Mutating a minibinder against an actinomycete dehydratase

The target is a dehydratase from Actinomycetes: MTTFTSLDELRAAVGSELGAAGPILVTQDRINGFADVTEDHQWIHIDAERAAAGPFGTTIAHGYLTLSFVAPFLESLLVVEGVKATLNYGLDSVRFPTPVPSGSEVSATAVLAEVADKPGGAEVRVKLTMTIPTSPKPVCVATVVMRIVE

The starting binder is an 88-residue miniprotein: SEEEERRRVVRRLQALVEKYLARVRRLVEEGKRSGDRAEAKRRMLAAMRQAAAEYYAILAENADLDFDMSDLQLLIEFYDKAFDIMDQ

All structures and outcomes here are computed predictions, and none is a measurement of binding.

Trial 1. Would Met69Gly + Tyr79Asn help or hurt the binder's interaction with the target?

Prediction: Hurt, and no reliable complex emerges. Both positions are in the binder's third helix. Met69 lay against target Phe56, Thr98 and Pro99, with a backbone hydrogen bond to Pro97. Tyr79 covered target Trp43, Gly54 and Pro55 and hydrogen-bonded to the backbone of Ala53. Glycine and asparagine give up much of that nonpolar surface, though their effects cannot be separated.

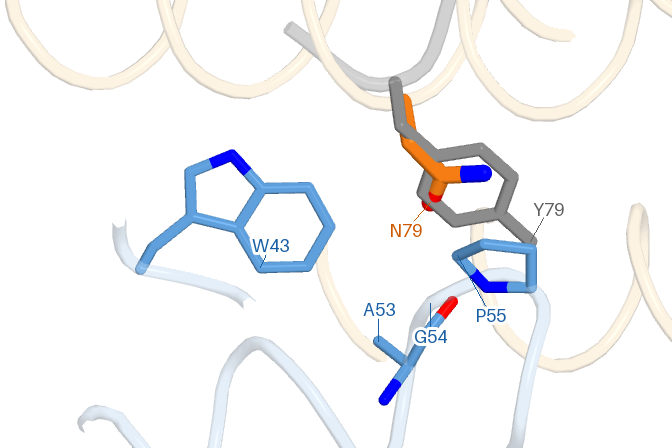
Binder Tyr79Asn near target Trp43, Ala53, Gly54 and Pro55, with the old side chain gray, the new one orange and target residues blue. Each close-up shows one of several predicted models, with close polar atoms joined by dashes; the text follows the consensus of the predictions, so the two can differ.

Trial 2. Were the binder to carry Tyr79Phe, how would it fare relative to the starting design?

Prediction: Likely better, and it becomes the current lead. The ring still covers target Trp43, Gly54 and Pro55, but the hydrogen bond to Ala53 leaves with the hydroxyl. Binder Met69 also trades its backbone bond to target Pro97 for contact with Phe96. The ring seems to be what matters, and the hydroxyl may not have repaid the cost of shedding water.

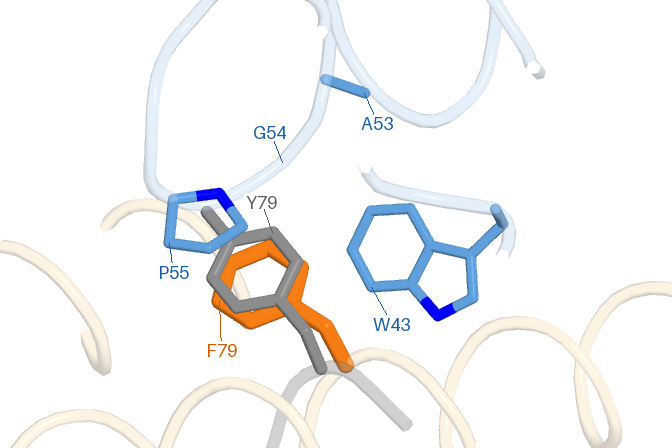
Binder Tyr79Phe beside target Trp43, Ala53, Gly54 and Pro55.

Trial 3. Claim: the Phe79Ser + Phe83Thr variant binds better than the current lead. Agree or disagree?

Prediction: Disagree; it is expected to bind far worse, with no dependable placement on the target. Binder Phe83, a helical turn beyond Phe79, touched target Trp43, Arg50 and Ala53. Together the mutations replace the aromatic rings around target Trp43 with small polar groups, probably leaving it poorly covered.

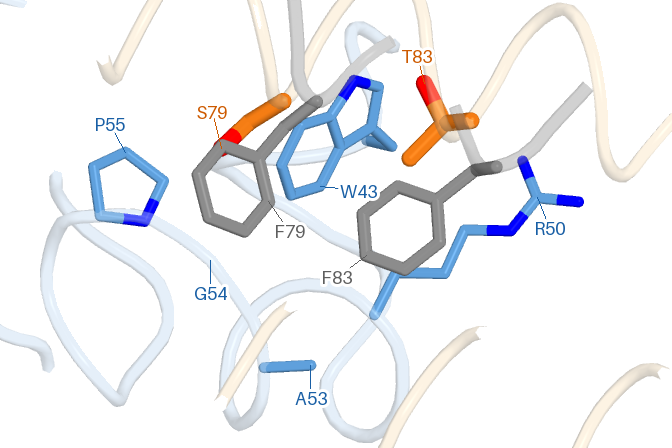
Binder Phe79Ser + Phe83Thr with target Trp43, Arg50, Ala53, Gly54 and Pro55.

Trial 4. If the Phe79Leu variant were made, would it lose grip on the target?

Prediction: Yes, its modelled grip loosens greatly, and its position becomes uncertain. Leucine is hydrophobic too, so that property alone is not enough. The surface formed by target Trp43, Gly54 and Pro55 appears to need a broad, flat ring.

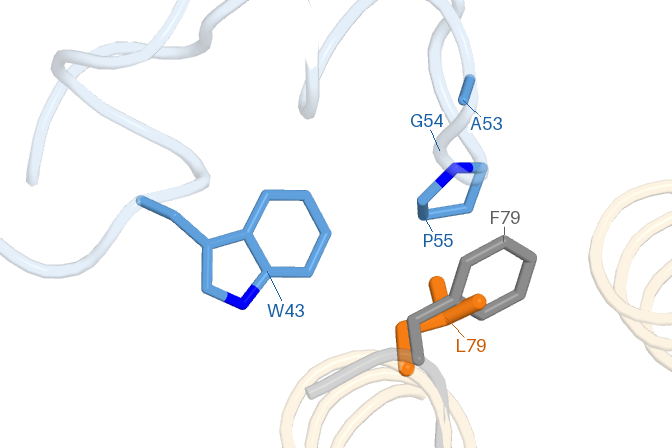
Binder Phe79Leu near target Trp43, Gly54 and Pro55.

Trial 5. Is the Ala51Phe + Phe79Tyr variant an improvement over the current lead?

Prediction: No, it is a large step backward, without a trustworthy complex. Restoring Tyr79 undoes the earlier gain, but the starting design formed an interface with that tyrosine, which casts suspicion on Ala51Phe. Ala51, in the binder's second helix, had no consistent target contact, and a bulky ring there may disturb the binder's own packing.

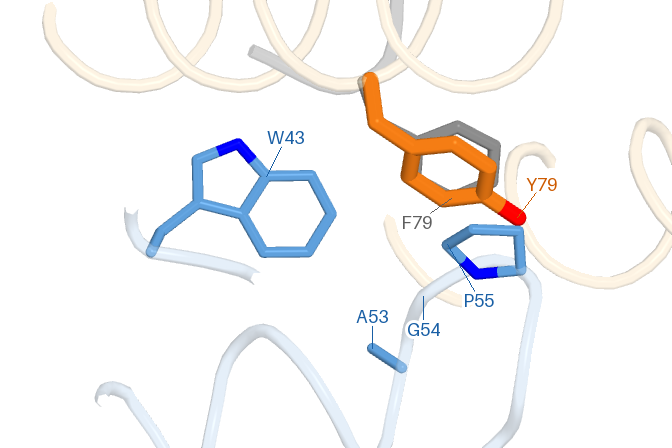
Binder Phe79Tyr next to target Trp43, Ala53, Gly54 and Pro55.

Trial 6. How does Leu45Ile affect this binder compared with the current lead?

Prediction: It probably underperforms. Leu45, in the second helix, only grazed target Ala53, and isoleucine makes no lasting contact. Binder Phe83 also loses target Ala53, while binder Met69 gives up target Phe96 and regains its backbone bond to Pro97. Isoleucine branches close to the backbone and may nudge the helices out of their best fit.

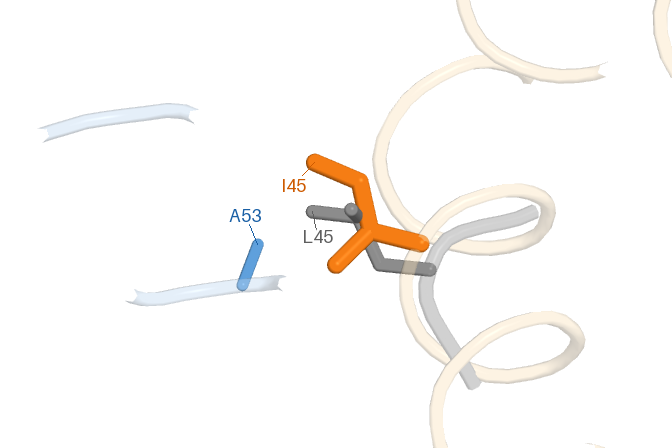
Binder Leu45Ile and target Ala53.

Trial 7. Would Leu45Trp + Phe83Met help or hurt the interaction?

Prediction: Hurt, badly, leaving no credible bound arrangement. Tryptophan may crowd a position that just reached target Ala53, while flexible methionine replaces the ring against target Trp43, Arg50 and Ala53. Either change could be responsible.

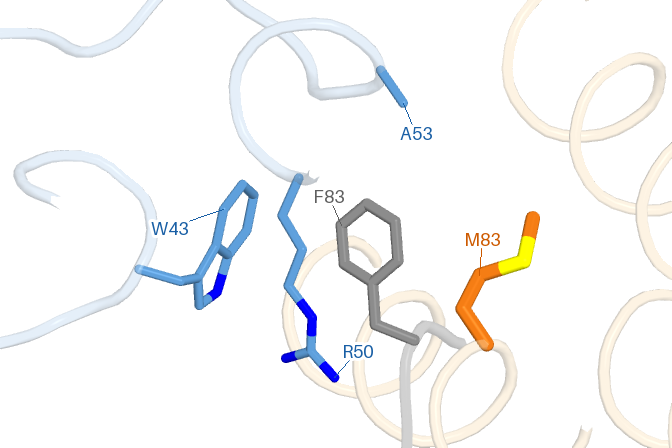
Binder Phe83Met with target Trp43, Arg50 and Ala53, the variant laid onto the earlier design's pose.

Trial 8. Were the binder to carry Met69Gln + Phe79Ile, how would it fare against the current lead?

Prediction: Likely far worse, with no reliable docking. Glutamine puts a polar amide where methionine met target Phe56, Phe96, Thr98 and Pro99. Isoleucine removes the ring at binder position 79, as leucine did. That loss might be enough by itself, so the cost of glutamine stays unknown.

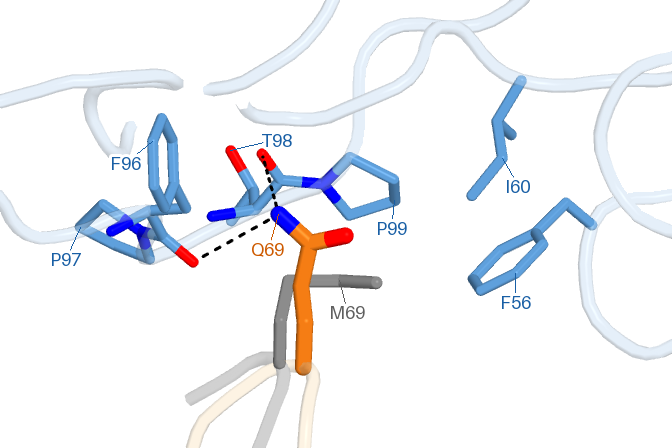
Binder Met69Gln among target Phe56, Ile60, Phe96, Pro97, Thr98 and Pro99.

Trial 9. Claim: the Val28His variant binds better than the current lead. Agree or disagree?

Prediction: Disagree; it is expected to be about equal, and the lead stays. Position 28 is in the binder's first helix, where neither valine nor histidine engages the target. That remoteness presumably explains the tolerance.

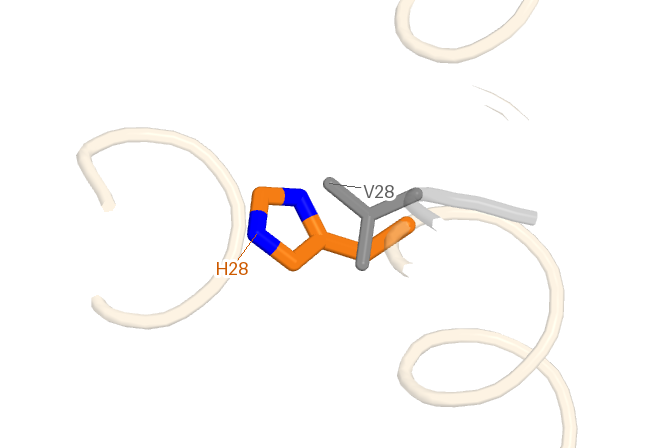
Binder Val28His, with no target residue close enough to be drawn.

Trial 10. If the Leu75Arg variant were made, would it lose grip on the target?

Prediction: Yes, its computed grip weakens sharply, and no convincing complex remains. Leu75, in the third helix, rested on target Pro55. A proline ring offers nonpolar surface and nothing to balance a charge, so arginine is probably a poor partner.

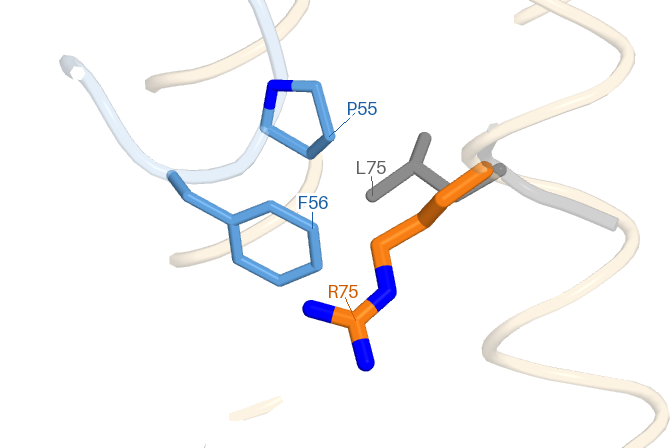
Binder Leu75Arg near target Pro55 and Phe56.

Trial 11. Is the Leu72Ala variant an improvement over the current lead?

Prediction: No, it is a major step backward. In the third helix, alanine still touches target Phe56 as leucine did, but a methyl group presumably covers much less of that ring. Elsewhere the contacts shift as they did with Leu45Ile: binder Phe83 loses target Ala53, and binder Met69 exchanges target Phe96 for the Pro97 backbone bond. Keeping a contact does not guarantee filling the space.

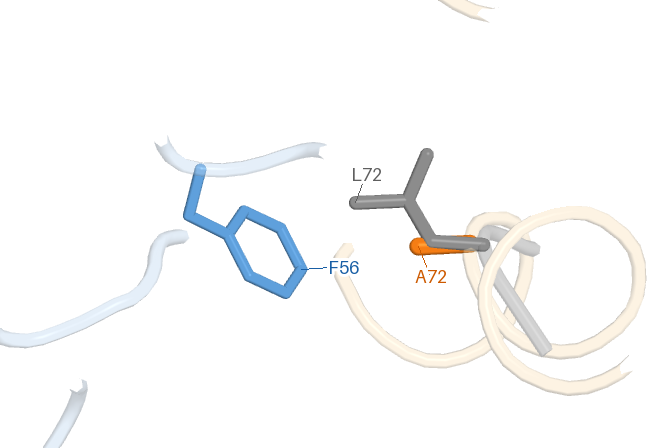
Binder Leu72Ala against target Phe56.

Trial 12. How does Asp80Ser affect this binder compared with the current lead?

Prediction: It probably outperforms the lead, and replaces it. Aspartate and serine both hydrogen-bond to target Trp43 from the third helix, so the contacts do not explain the gain. Possibly a small neutral hydroxyl is easier than a charged carboxylate to bury among these aromatic rings.

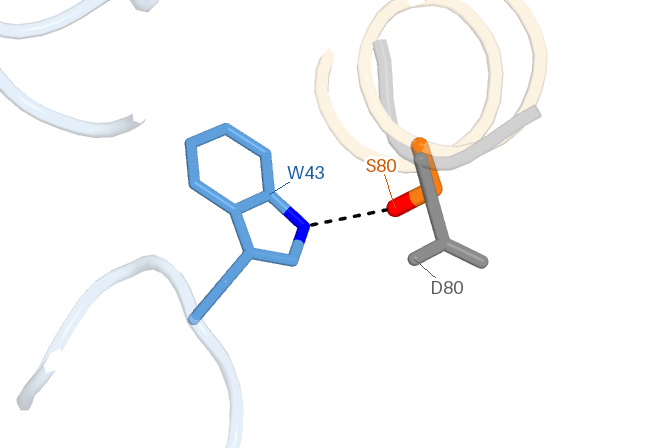
Binder Asp80Ser beside target Trp43.

Trial 13. Would Tyr56Met help or hurt the interaction?

Prediction: Neither, really, and the lead is unchanged. Binder Tyr56, in the second helix, hydrogen-bonded to the backbone of target Pro55, whereas methionine just brushes target Pro55 and Phe56. The hydrogen bond seems dispensable, or else light nonpolar contact makes up for it.

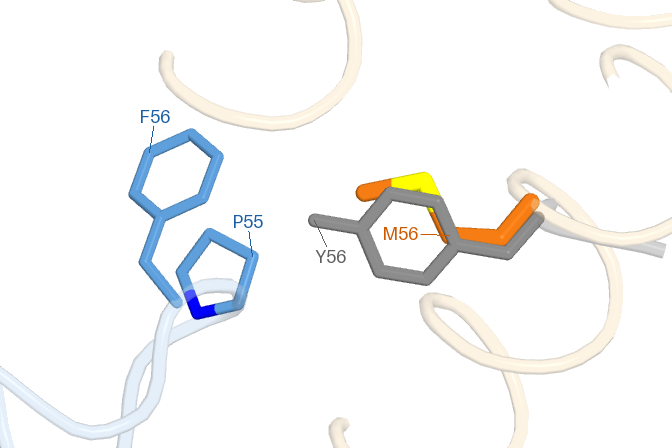
Binder Tyr56Met near target Pro55 and Phe56.

Trial 14. Were the binder to carry Phe83Val, how would it fare against the current lead?

Prediction: Likely far worse, with its placement in doubt. Valine is probably too short to span target Trp43, Arg50 and Ala53 as the ring did, and it is less suited to a helix. This single mutation shows that Phe83 matters in its own right.

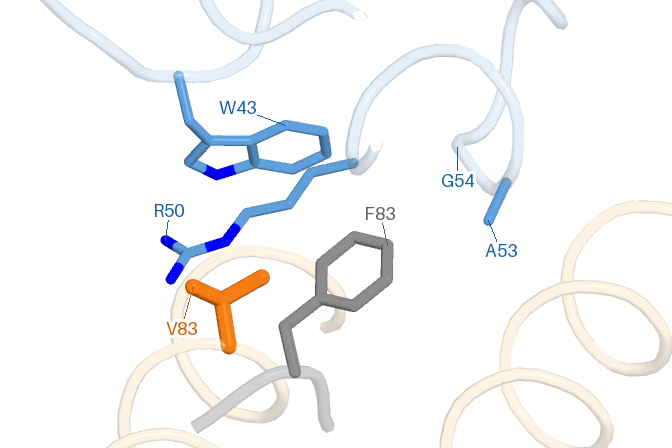
Binder Phe83Val with target Trp43, Arg50, Ala53 and Gly54.

Trial 15. Claim: the Tyr56Phe + Phe83Val variant binds better than the current lead. Agree or disagree?

Prediction: Disagree; it is expected to bind far worse, again without a dependable complex. Binder position 56 loses the hydroxyl that reached target Pro55, but Phe83Val alone already caused such a drop. Tyr56Phe does not rescue it, and little more can be concluded.

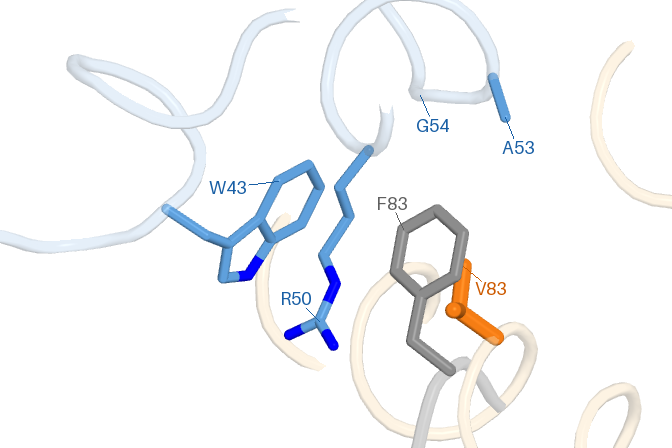
Binder Phe83Val near target Trp43, Arg50, Ala53 and Gly54.

Trial 16. If the Tyr56Phe + Met86Ile variant were made, would it lose grip on the target?

Prediction: No, its modelled grip tightens, and it becomes the current lead. Binder Phe56 lies against target Pro55 in place of tyrosine's hydrogen bond, although binder Met69 loses touch with target Phe56. Position 86, late in the third helix, makes no regular target contact before or after. Ring packing on proline is a plausible cause, but Met86Ile could act through the fold, so neither mutation can take the credit alone.

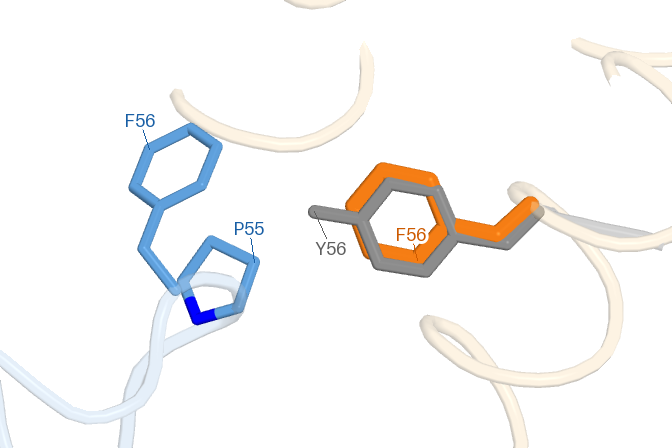
Binder Tyr56Phe next to target Pro55 and Phe56.

Trial 17. Is the Met69Phe variant an improvement over the current lead?

Prediction: No, it is a step backward. Methionine contacted target Phe96, Thr98 and Pro99, with a backbone hydrogen bond to Phe96. Phenylalanine keeps Pro99, turns to target Phe56 and Ile60, and moves the backbone bond to Pro97. Binder Asp66 gains a salt bridge to target Lys137, yet the design still falls behind. Flexible methionine may follow this target loop better than a rigid ring can.

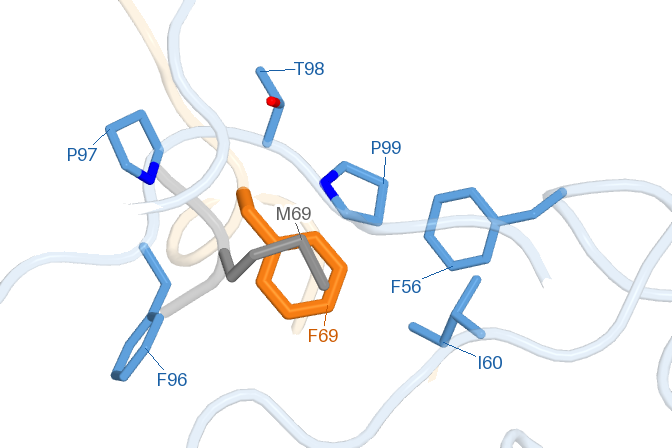
Binder Met69Phe among target Phe56, Ile60, Phe96, Pro97, Thr98 and Pro99.

The best design overall comes from trial 16 and carries Tyr56Phe + Tyr79Phe + Asp80Ser + Met86Ile. It is predicted to bind far better than the starting design, with a confidently modelled interface.

Its sequence is: SEEEERRRVVRRLQALVEKYLARVRRLVEEGKRSGDRAEAKRRMLAAMRQAAAEYFAILAENADLDFDMSDLQLLIEFFSKAFDIIDQ

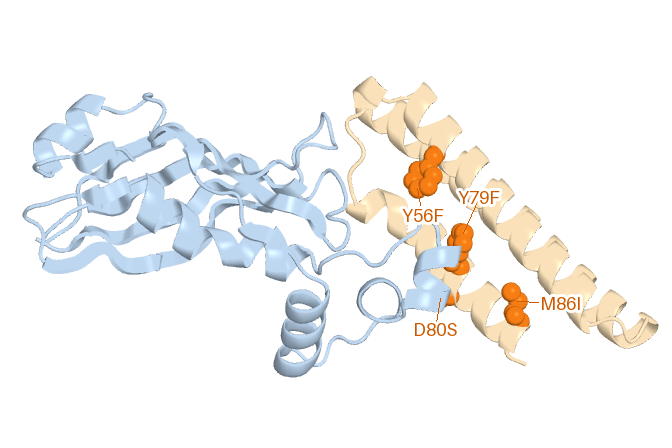
The final complex, with the target pale blue, the binder pale orange and side chains that differ from the start as orange spheres.

For this target, the predictions favor a largely nonpolar face on the binder's third helix. Binder positions 79 and 83 do best with phenylalanine, the former over target Trp43, Gly54 and Pro55, the latter against Trp43, Arg50 and Ala53. Leucine suits binder position 72 on target Phe56 and position 75 on target Pro55, while methionine suits position 69 along target Phe96, Thr98 and Pro99. Serine is preferred to aspartate at binder position 80 for the hydrogen bond to target Trp43. Binder Phe56 on target Pro55 is favored in combination with binder Ile86.

Other modelled contacts went untested. Binder Ile76 meets target Ile44 and Phe56, binder Ala52 meets target Pro55, and binder Asp68 meets target Pro97. The backbone of binder Phe67 hydrogen-bonds to target Lys137, and binder Asp84 and Asp87 form salt bridges with target Arg50.

The predictions argue against removing the ring at binder position 79 or 83, shrinking Leu72, putting a positive charge at 75 or placing phenylalanine at 69. They also discourage isoleucine at 45 and, less directly, bulk at 51. Around the target's Gly54 to Phe56 loop, well-fitted nonpolar surface appears to count for more than an extra hydrogen bond.